The site on this HxlR family transcriptional regulator posed a mixed chemical problem: a binder had to cover a largely helical stretch of aliphatic and aromatic side chains while accommodating the charged and polar residues around it. The starting minibinder, 75 residues long, approached it with two helices and a loop.

Target sequence: MLKFKGNEYSCSMELTLDIIGGKWKPLIIWHLGKKTMRFSELKKTLPNITQKMLTQQLRALEEDQLVNRFVYTQVPPKVEYSLTERGKTLLPVLSTLCEWAIGYSNSLEDN

Starting binder: SSNLSLEEREEVMRIFVSWVAPAIRAMARAHRRKGDEKHLRKLREHTEKFLSKLARHLGLSQAFADKLVEEIMSG

Backbone model:
Amino acid sequence: MLKFKGNEYSCSMELTLDIIGGKWKPLIIWHLGKKTMRFSELKKTLPNITQKMLTQQLRALEEDQLVNRFVYTQVPPKVEYSLTERGKTLLPVLSTLCEWAIGYSNSLEDN
Amino acid sequence: SSNLSLEEREEVMRIFVSWVAPAIRAMARAHRRKGDEKHLRKLREHTEKFLSKLARHLGLSQAFADKLVEEIMSG
Repeated sequence: MLKFKGNEYSCSMELTLDIIGGKWKPLIIWHLGKKTMRFSELKKTLPNITQKMLTQQLRALEEDQLVNRFVYTQVPPKVEYSLTERGKTLLPVLSTLCEWAIGYSNSLEDN
Repeated sequence: SSNLSLEEREEVMRIFVSWVAPAIRAMARAHRRKGDEKHLRKLREHTEKFLSKLARHLGLSQAFADKLVEEIMSG
């Protein structure tokens, strides 16, 4: 159990996102590392994100070649998202970020 | 991972750093405003260790990591 500013966190990624101010891109990469997801599935994993914001984040990630967007030609159209090979290299990076967040948050207790 | 060119690995690291740098800069500014040199030094040390680890993971030089630390901490 991780503690920071009186809160308890069950995993280091939750703590990390509280520290860095709720950036959606790392969390999107994190969830897509688990499986390919549709827009609605991904939105459910991101508390309080608006549809507009998620669209903007996914467009930026696709533009940076970190996320694939697949449109299946059917009626109605099916759209899925997954990590590119480039995007997959960020999964260990996110683990390293979590280690930083824990280490830095602990150093603040030294006052 | 091993499939990425040097340029691609540098770009991935810069993209990721761009996501976290604003928060690190905000923390640095807060410490500077309070005159808290101890915690400013600790923030730099943790950031240096973090970026060194990241660079090693991506097969990038320590000099590249040091450059990014300065870009973050000077901004």

Nothing here was measured experimentally; both the structures and the effects on binding were computational predictions. All substitutions were made in the binder.

## Mutant 1: E11D and F50M

Glu11, in the binder's first helix, formed a salt bridge with target Arg86, while Phe50, in the second, lay against target Thr96, Leu97 and Trp100. With E11D and F50M, the binder was predicted to bind more tightly, and this became the working design.

The shorter Asp11 only grazed the arginine, and Met50 kept all three partners. Binder His39, His46 and Thr47 gained hydrogen bonds, although Phe16 and Trp19 lost some packing. Flexible methionine may have let the second helix settle, but neither substitution was tested alone.

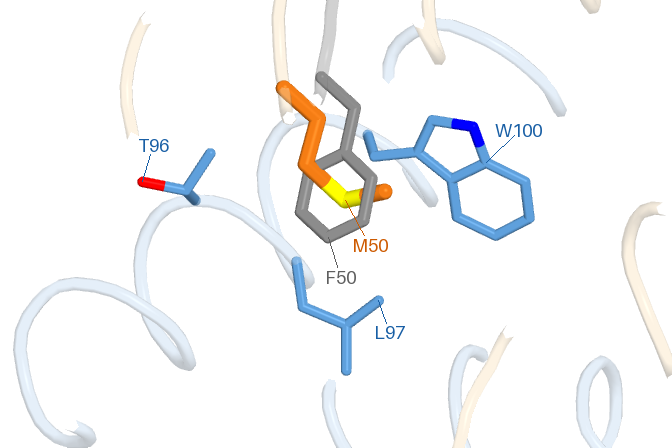
F50M beside target Thr96, Leu97 and Trp100, with the old side chain gray, the new one orange and target residues blue. Throughout, dashed lines are the polar contacts of just the one model drawn; the text counts only contacts that most of the models share.

## Mutant 2: H31F and H46N

His31, in the first helix, hydrogen-bonded to target Tyr104; His46, in the second, touched that tyrosine and bonded to the backbone of target Gly103. Introducing H31F and H46N lowered predicted affinity.

Phe31 rested on target Tyr104 and Leu108 but could not hydrogen-bond, Asn46 made only glancing contact, and binder Lys42 and Leu43 lost some packing. The new nonpolar contact apparently did not repay these losses.

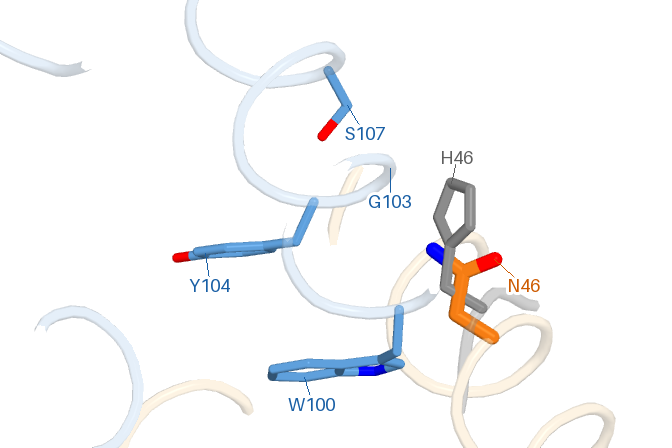
H46N beside target Trp100, Gly103 and Tyr104.

## Mutant 3: S1H and L43G

The binder's terminal Ser1 brushed target Thr89, and Leu43, in the second helix, sat against target Trp100 and Tyr104. S1H and L43G, placed in the working design, shifted computed binding unfavorably.

The mutant could not be placed reliably on the target. Glycine removes the side chain and tends to loosen helices, a plausible cost beside two aromatic rings.

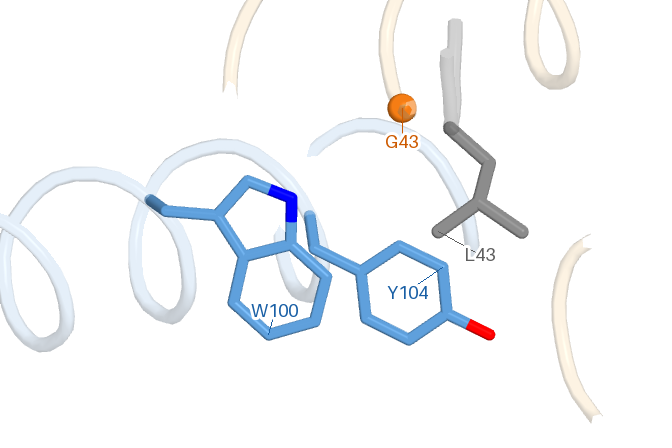
L43G with target Trp100 and Tyr104.

## Mutant 4: F16L and K38D

Phe16, in the first helix, covered target Val93 and Leu97; Lys38, in the second, hydrogen-bonded to the backbone of target Asn111. With F16L and K38D, predicted binding suffered greatly.

No dependable bound structure emerged. Leucine may have underfilled the hydrophobic patch, and aspartate may have been repelled by nearby target Asp110.

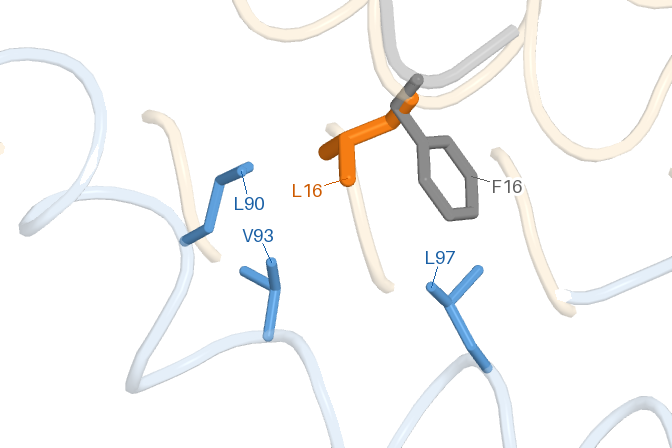
F16L among target Leu90, Val93 and Leu97.

## Mutant 5: W19F and K38L

W19F replaced a first-helix tryptophan spanning target Lys25, Pro26, Leu66 and Leu90, and K38L removed the amine near target Asn111. The computed consequence was much weaker binding.

The binder's position was uncertain. A smaller ring probably could not bridge the same surface, though leucine's inability to form a side-chain hydrogen bond may also have mattered.

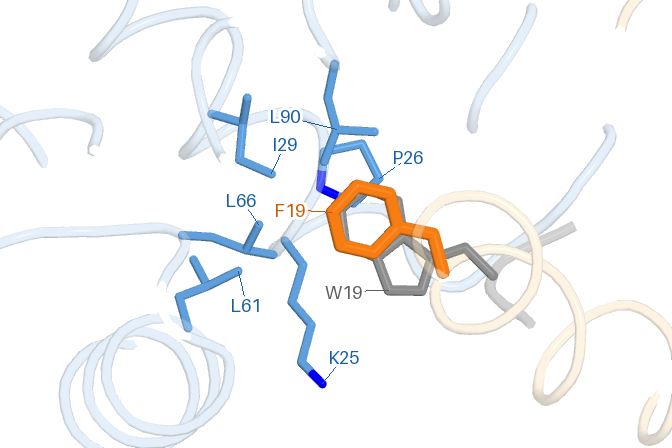
W19F near target Lys25, Pro26, Leu66 and Leu90.

## Mutant 6: L4Y and E8G

Leu4, in the binder's opening loop, leaned on target Arg86 and Thr89, while first-helix Glu8 scarcely reached that arginine. With L4Y and E8G, the binder was predicted to bind less tightly.

Neither new residue kept a consistent contact. Tyrosine may have fitted poorly where leucine sat, or glycine may have frayed the helix.

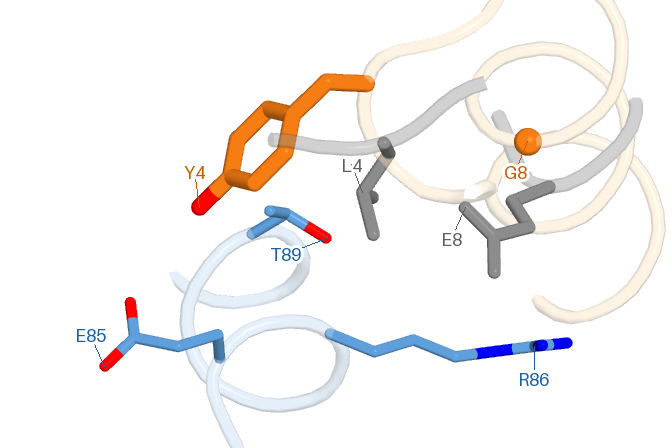
L4Y and E8G near target Glu85, Arg86 and Thr89.

## Mutant 7: H31V and H46K

Binder His31 and His46 hydrogen-bonded to target Tyr104 and the Gly103 backbone, respectively. Introducing H31V and H46K reduced the expected affinity.

The model was too uncertain to show new contacts. Valine has no polar side-chain group, and lysine would bring a charge beside aromatic rings; either could have contributed.

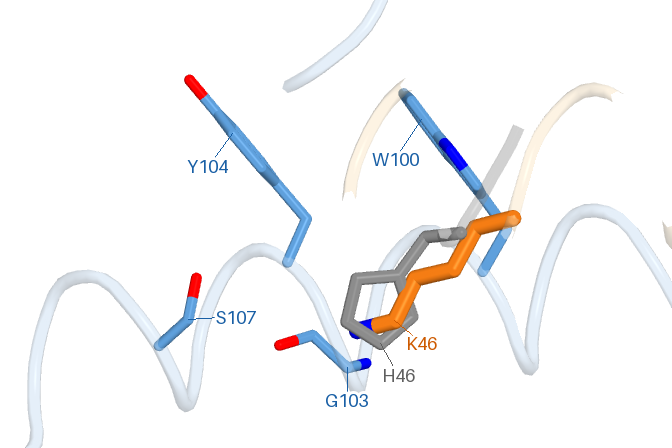
H46K beside target Trp100, Gly103 and Tyr104.

## Mutant 8: D11F and L43H

Binder Asp11 lay at the edge of target Arg86, and binder Leu43 against target Trp100 and Tyr104. D11F and L43H shifted modelled binding sharply for the worse.

No trustworthy arrangement was found. Polar histidine may have suited the aromatic patch poorly, while phenylalanine may have been left exposed.

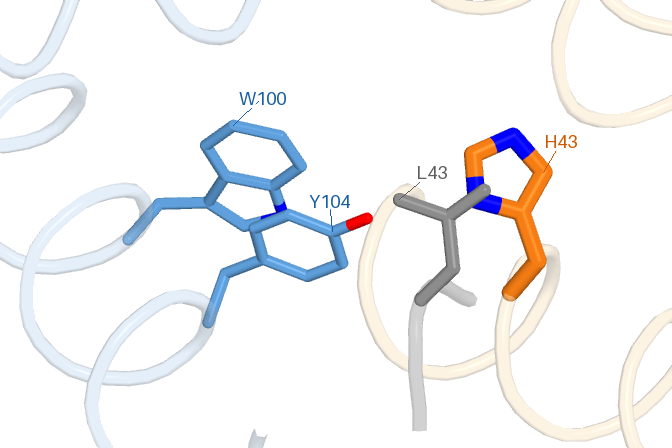
L43H with target Trp100 and Tyr104.

## Mutant 9: F16L and T47L

Binder Phe16 contacted target Val93 and Leu97, and second-helix Thr47 hydrogen-bonded to target Trp100. Under F16L and T47L, predicted binding suffered badly.

The complex was unresolved. A second large loss involving F16L cast suspicion on removing the ring, although the threonine hydroxyl was gone too.

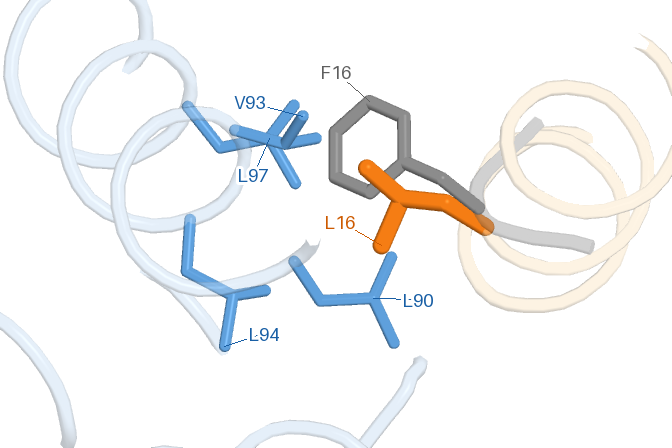
F16L among target Leu90, Val93, Leu94 and Leu97.

## Mutant 10: F16I and M50E

F16I and M50E altered two binder residues that met target Leu97, one from each helix. The result in the calculations was far weaker binding.

New contacts could not be assigned. Branched isoleucine lacks the ring's reach, and glutamate would be costly to bury against target Leu97 and Trp100, so both were plausible causes.

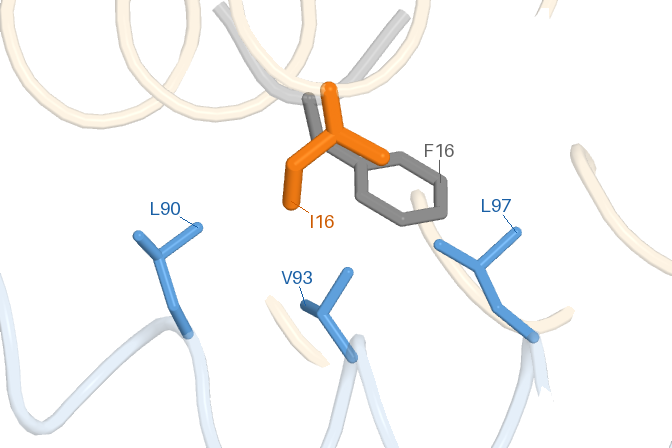
F16I among target Leu90, Val93 and Leu97.

## Mutant 11: E8R and W19M

Binder Glu8 grazed target Arg86, whereas binder Trp19 stretched from target Lys25 and Pro26 to Leu66 and Leu90. With E8R and W19M, the binder was expected to bind much less tightly.

Its placement was unreliable. Methionine, like phenylalanine earlier, probably could not replace the broad indole, and arginine may have added repulsion from target Arg86.

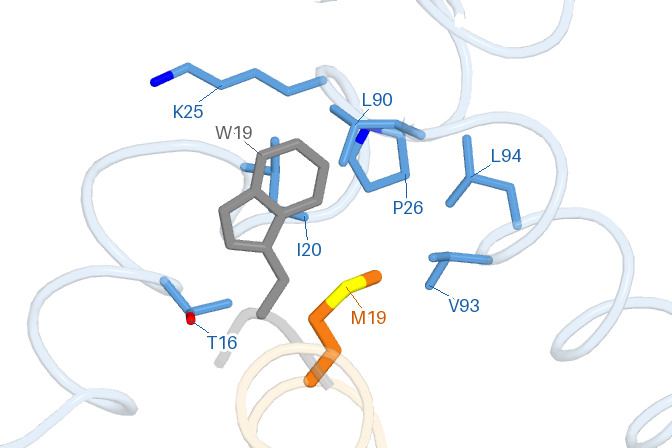
W19M near target Ile20, Lys25, Pro26 and Leu90.

## Mutant 12: H31A and H39E

Binder His31 hydrogen-bonded to target Tyr104; second-helix His39 bonded to the backbone of target Ser107 and touched target Leu108. Introducing H31A and H39E lowered computed affinity.

The bound geometry remained doubtful. Neither alanine nor charged glutamate can donate a side-chain hydrogen bond, which may explain the decline.

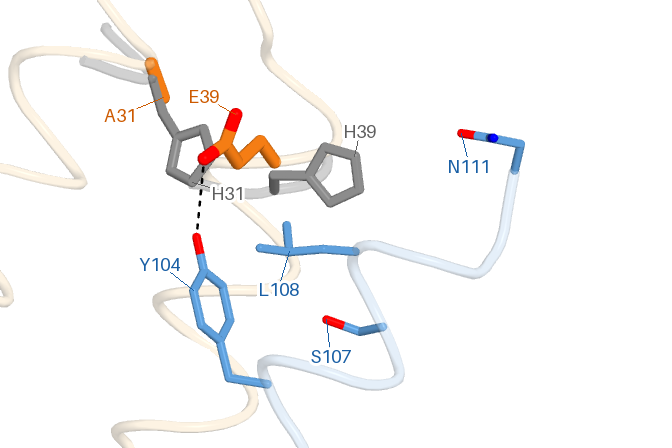
H39E and H31A near target Tyr104, Ser107 and Leu108.

## Mutant 13: H46N and L54A

In the binder's second helix, His46 engaged target Gly103 and Tyr104, and Leu54 met target Val93. H46N and L54A shifted predicted binding very favorably, and both were carried into the working design.

Asn46 made only faint contact, while Ala54 still touched the valine. Binder Leu58 now reached it too, and binder Phe16 and Trp19 gained target Leu94 and Ile29, respectively. Because H46N had earlier accompanied a loss, closer seating allowed by the small alanine was an attractive explanation, but L54A was never isolated.

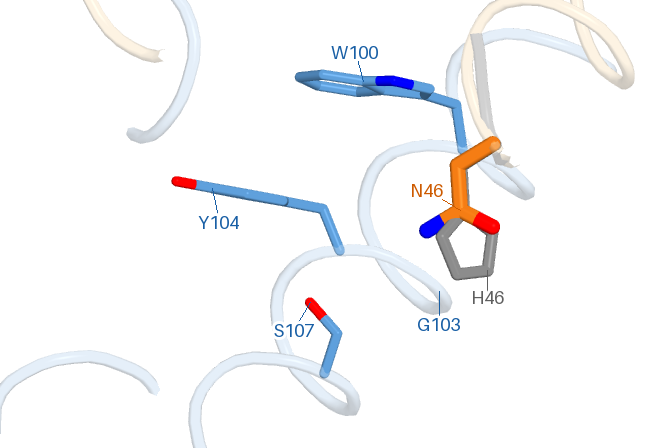
H46N with target Trp100, Gly103, Tyr104 and Ser107.

## Mutant 14: L43Q and A54K

Binder Leu43 covered target Trp100 and Tyr104, and binder Ala54 faced target Val93. With L43Q and A54K, modelled binding suffered severely.

No convincing complex was obtained. Both substitutions put polar groups against nonpolar surface, and the long lysine may also have crowded the interface.

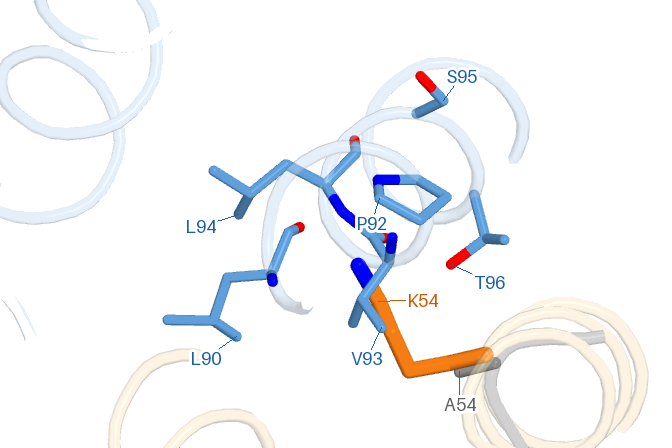
A54K, overlaid on the working design's pose, near target Pro92, Val93 and Thr96.

## Mutant 15: N46F and H57F

N46F replaced an asparagine that skimmed target Trp100, Gly103 and Tyr104, and H57F a second-helix histidine resting on target Pro92. The predicted consequence was that binding held about level, and the working design was retained.

Phe46 lay against target Gly103 and Tyr104, and Phe57 added target Thr96, but binder Lys42 lost its salt bridge to target Asp110. These effects may have cancelled.

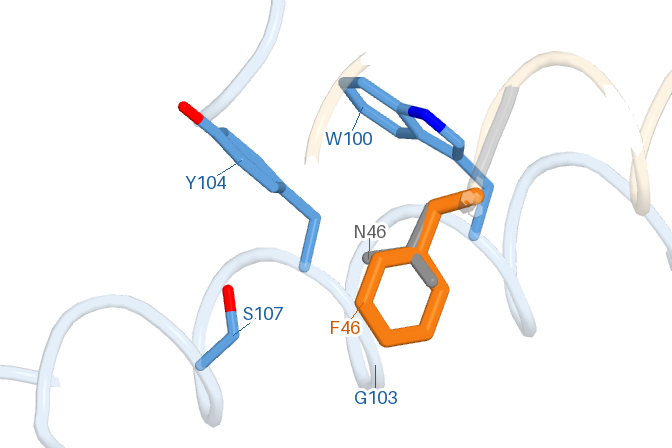
N46F beside target Trp100, Gly103 and Tyr104.

## Mutant 16: K38R and T47I

Binder Lys38 by now only brushed target Asp110 and Asn111, while binder Thr47 still hydrogen-bonded to target Trp100. With K38R and T47I, the binder was computed to bind less tightly.

Arg38 found no lasting partner, and Ile47 hardly met the tryptophan. Binder Asn46 gained contact with that ring, but binder Ile24, His39 and Lys42 lost packing. The threonine hydroxyl may have helped align this region.

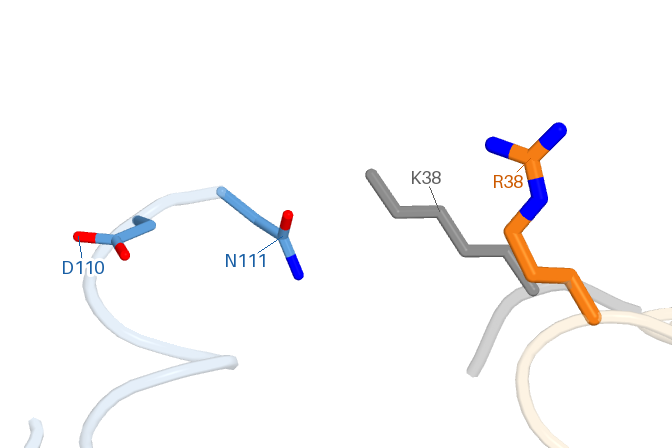
K38R near target Asp110 and Asn111.

## Mutant 17: E8W and D11L

Binder Glu8 and Asp11 each lightly touched target Arg86. Introducing E8W and D11L lowered predicted affinity.

Trp8 settled against target Arg86 and Thr89, and binder Ile15 gained target Leu66, while Leu11 had no stable partner. These contacts did not explain the decline; losing two negative charges near the arginine might.

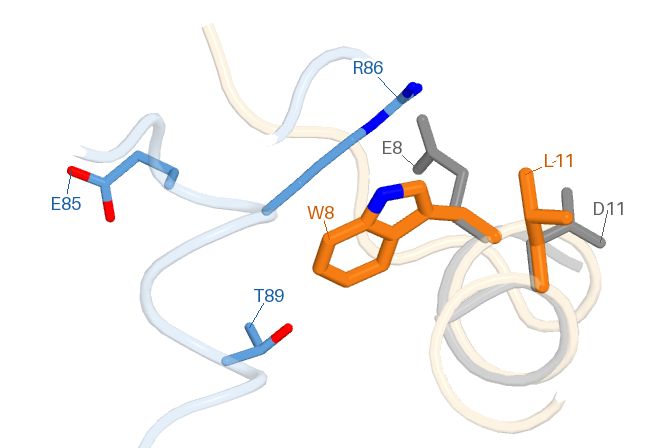
E8W and D11L near target Glu85, Arg86 and Thr89.

## Mutant 18: M50W and A54Q

Binder Met50 lay across target Thr96, Leu97 and Trp100, with binder Ala54 a turn away on target Val93. M50W and A54Q shifted computed binding very unfavorably.

Both new residues kept those partners and hydrogen-bonded to target Thr96. Despite further gains nearby, binder Val20 lost its contact with target Leu97, and binder Lys53 its contact with target Thr96. The added bulk may have disturbed the fit more than hydrogen bonds could repay.

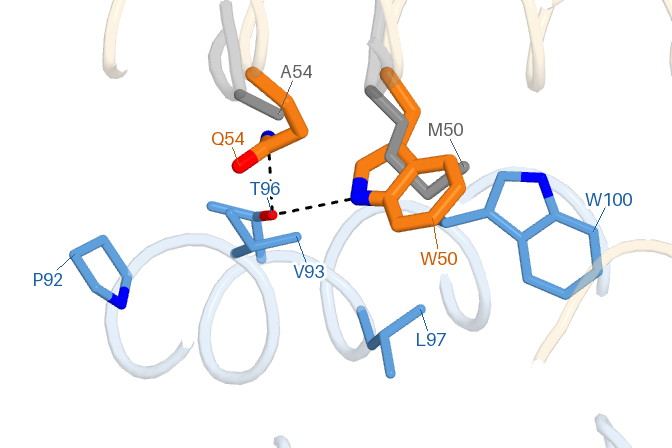
M50W and A54Q beside target Val93, Thr96, Leu97 and Trp100.

## The final design

The best design overall was mutant 13, which carried E11D, H46N, F50M and L54A and was predicted to bind far better than the start.

Final binder: SSNLSLEEREDVMRIFVSWVAPAIRAMARAHRRKGDEKHLRKLRENTEKMLSKAARHLGLSQAFADKLVEEIMSG

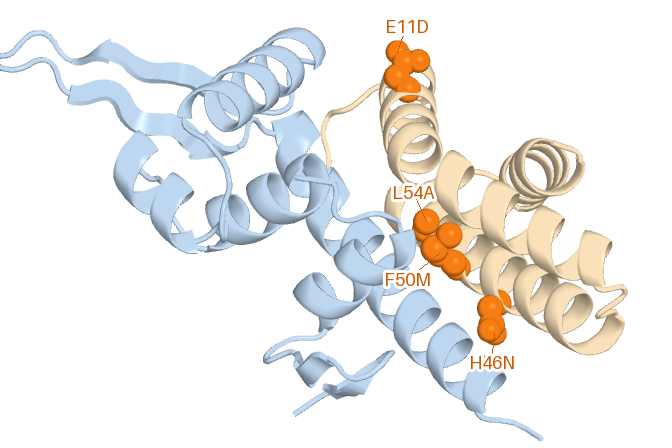
The whole final complex, with the target pale blue, the binder pale orange and side chains that differ from the start as orange spheres.

Because substitutions came in pairs, the preferences at single positions remained inferences. On the binder's first helix, the predictions favored large aromatics: Phe16 against target Val93, Leu94 and Leu97, and Trp19 bridging target Pro26, Ile29, Leu66 and Leu90. On the second, they favored moderate or small nonpolar side chains: Leu43 on target Trp100 and Tyr104, flexible Met50 over target Leu97, and Ala54 facing target Val93.

Around that core, they favored keeping the hydrogen bonds from binder His31, His39 and Thr47 to target Tyr104, Ser107 and Trp100, respectively, and probably acidic residues near target Arg86. Binder positions 46 and 57 jointly tolerated phenylalanine without benefit. The predictions argued against shrinking the first helix's aromatic anchors, putting polar or charged groups at binder positions 43, 50 and 54, or adding bulk simply to gain contacts.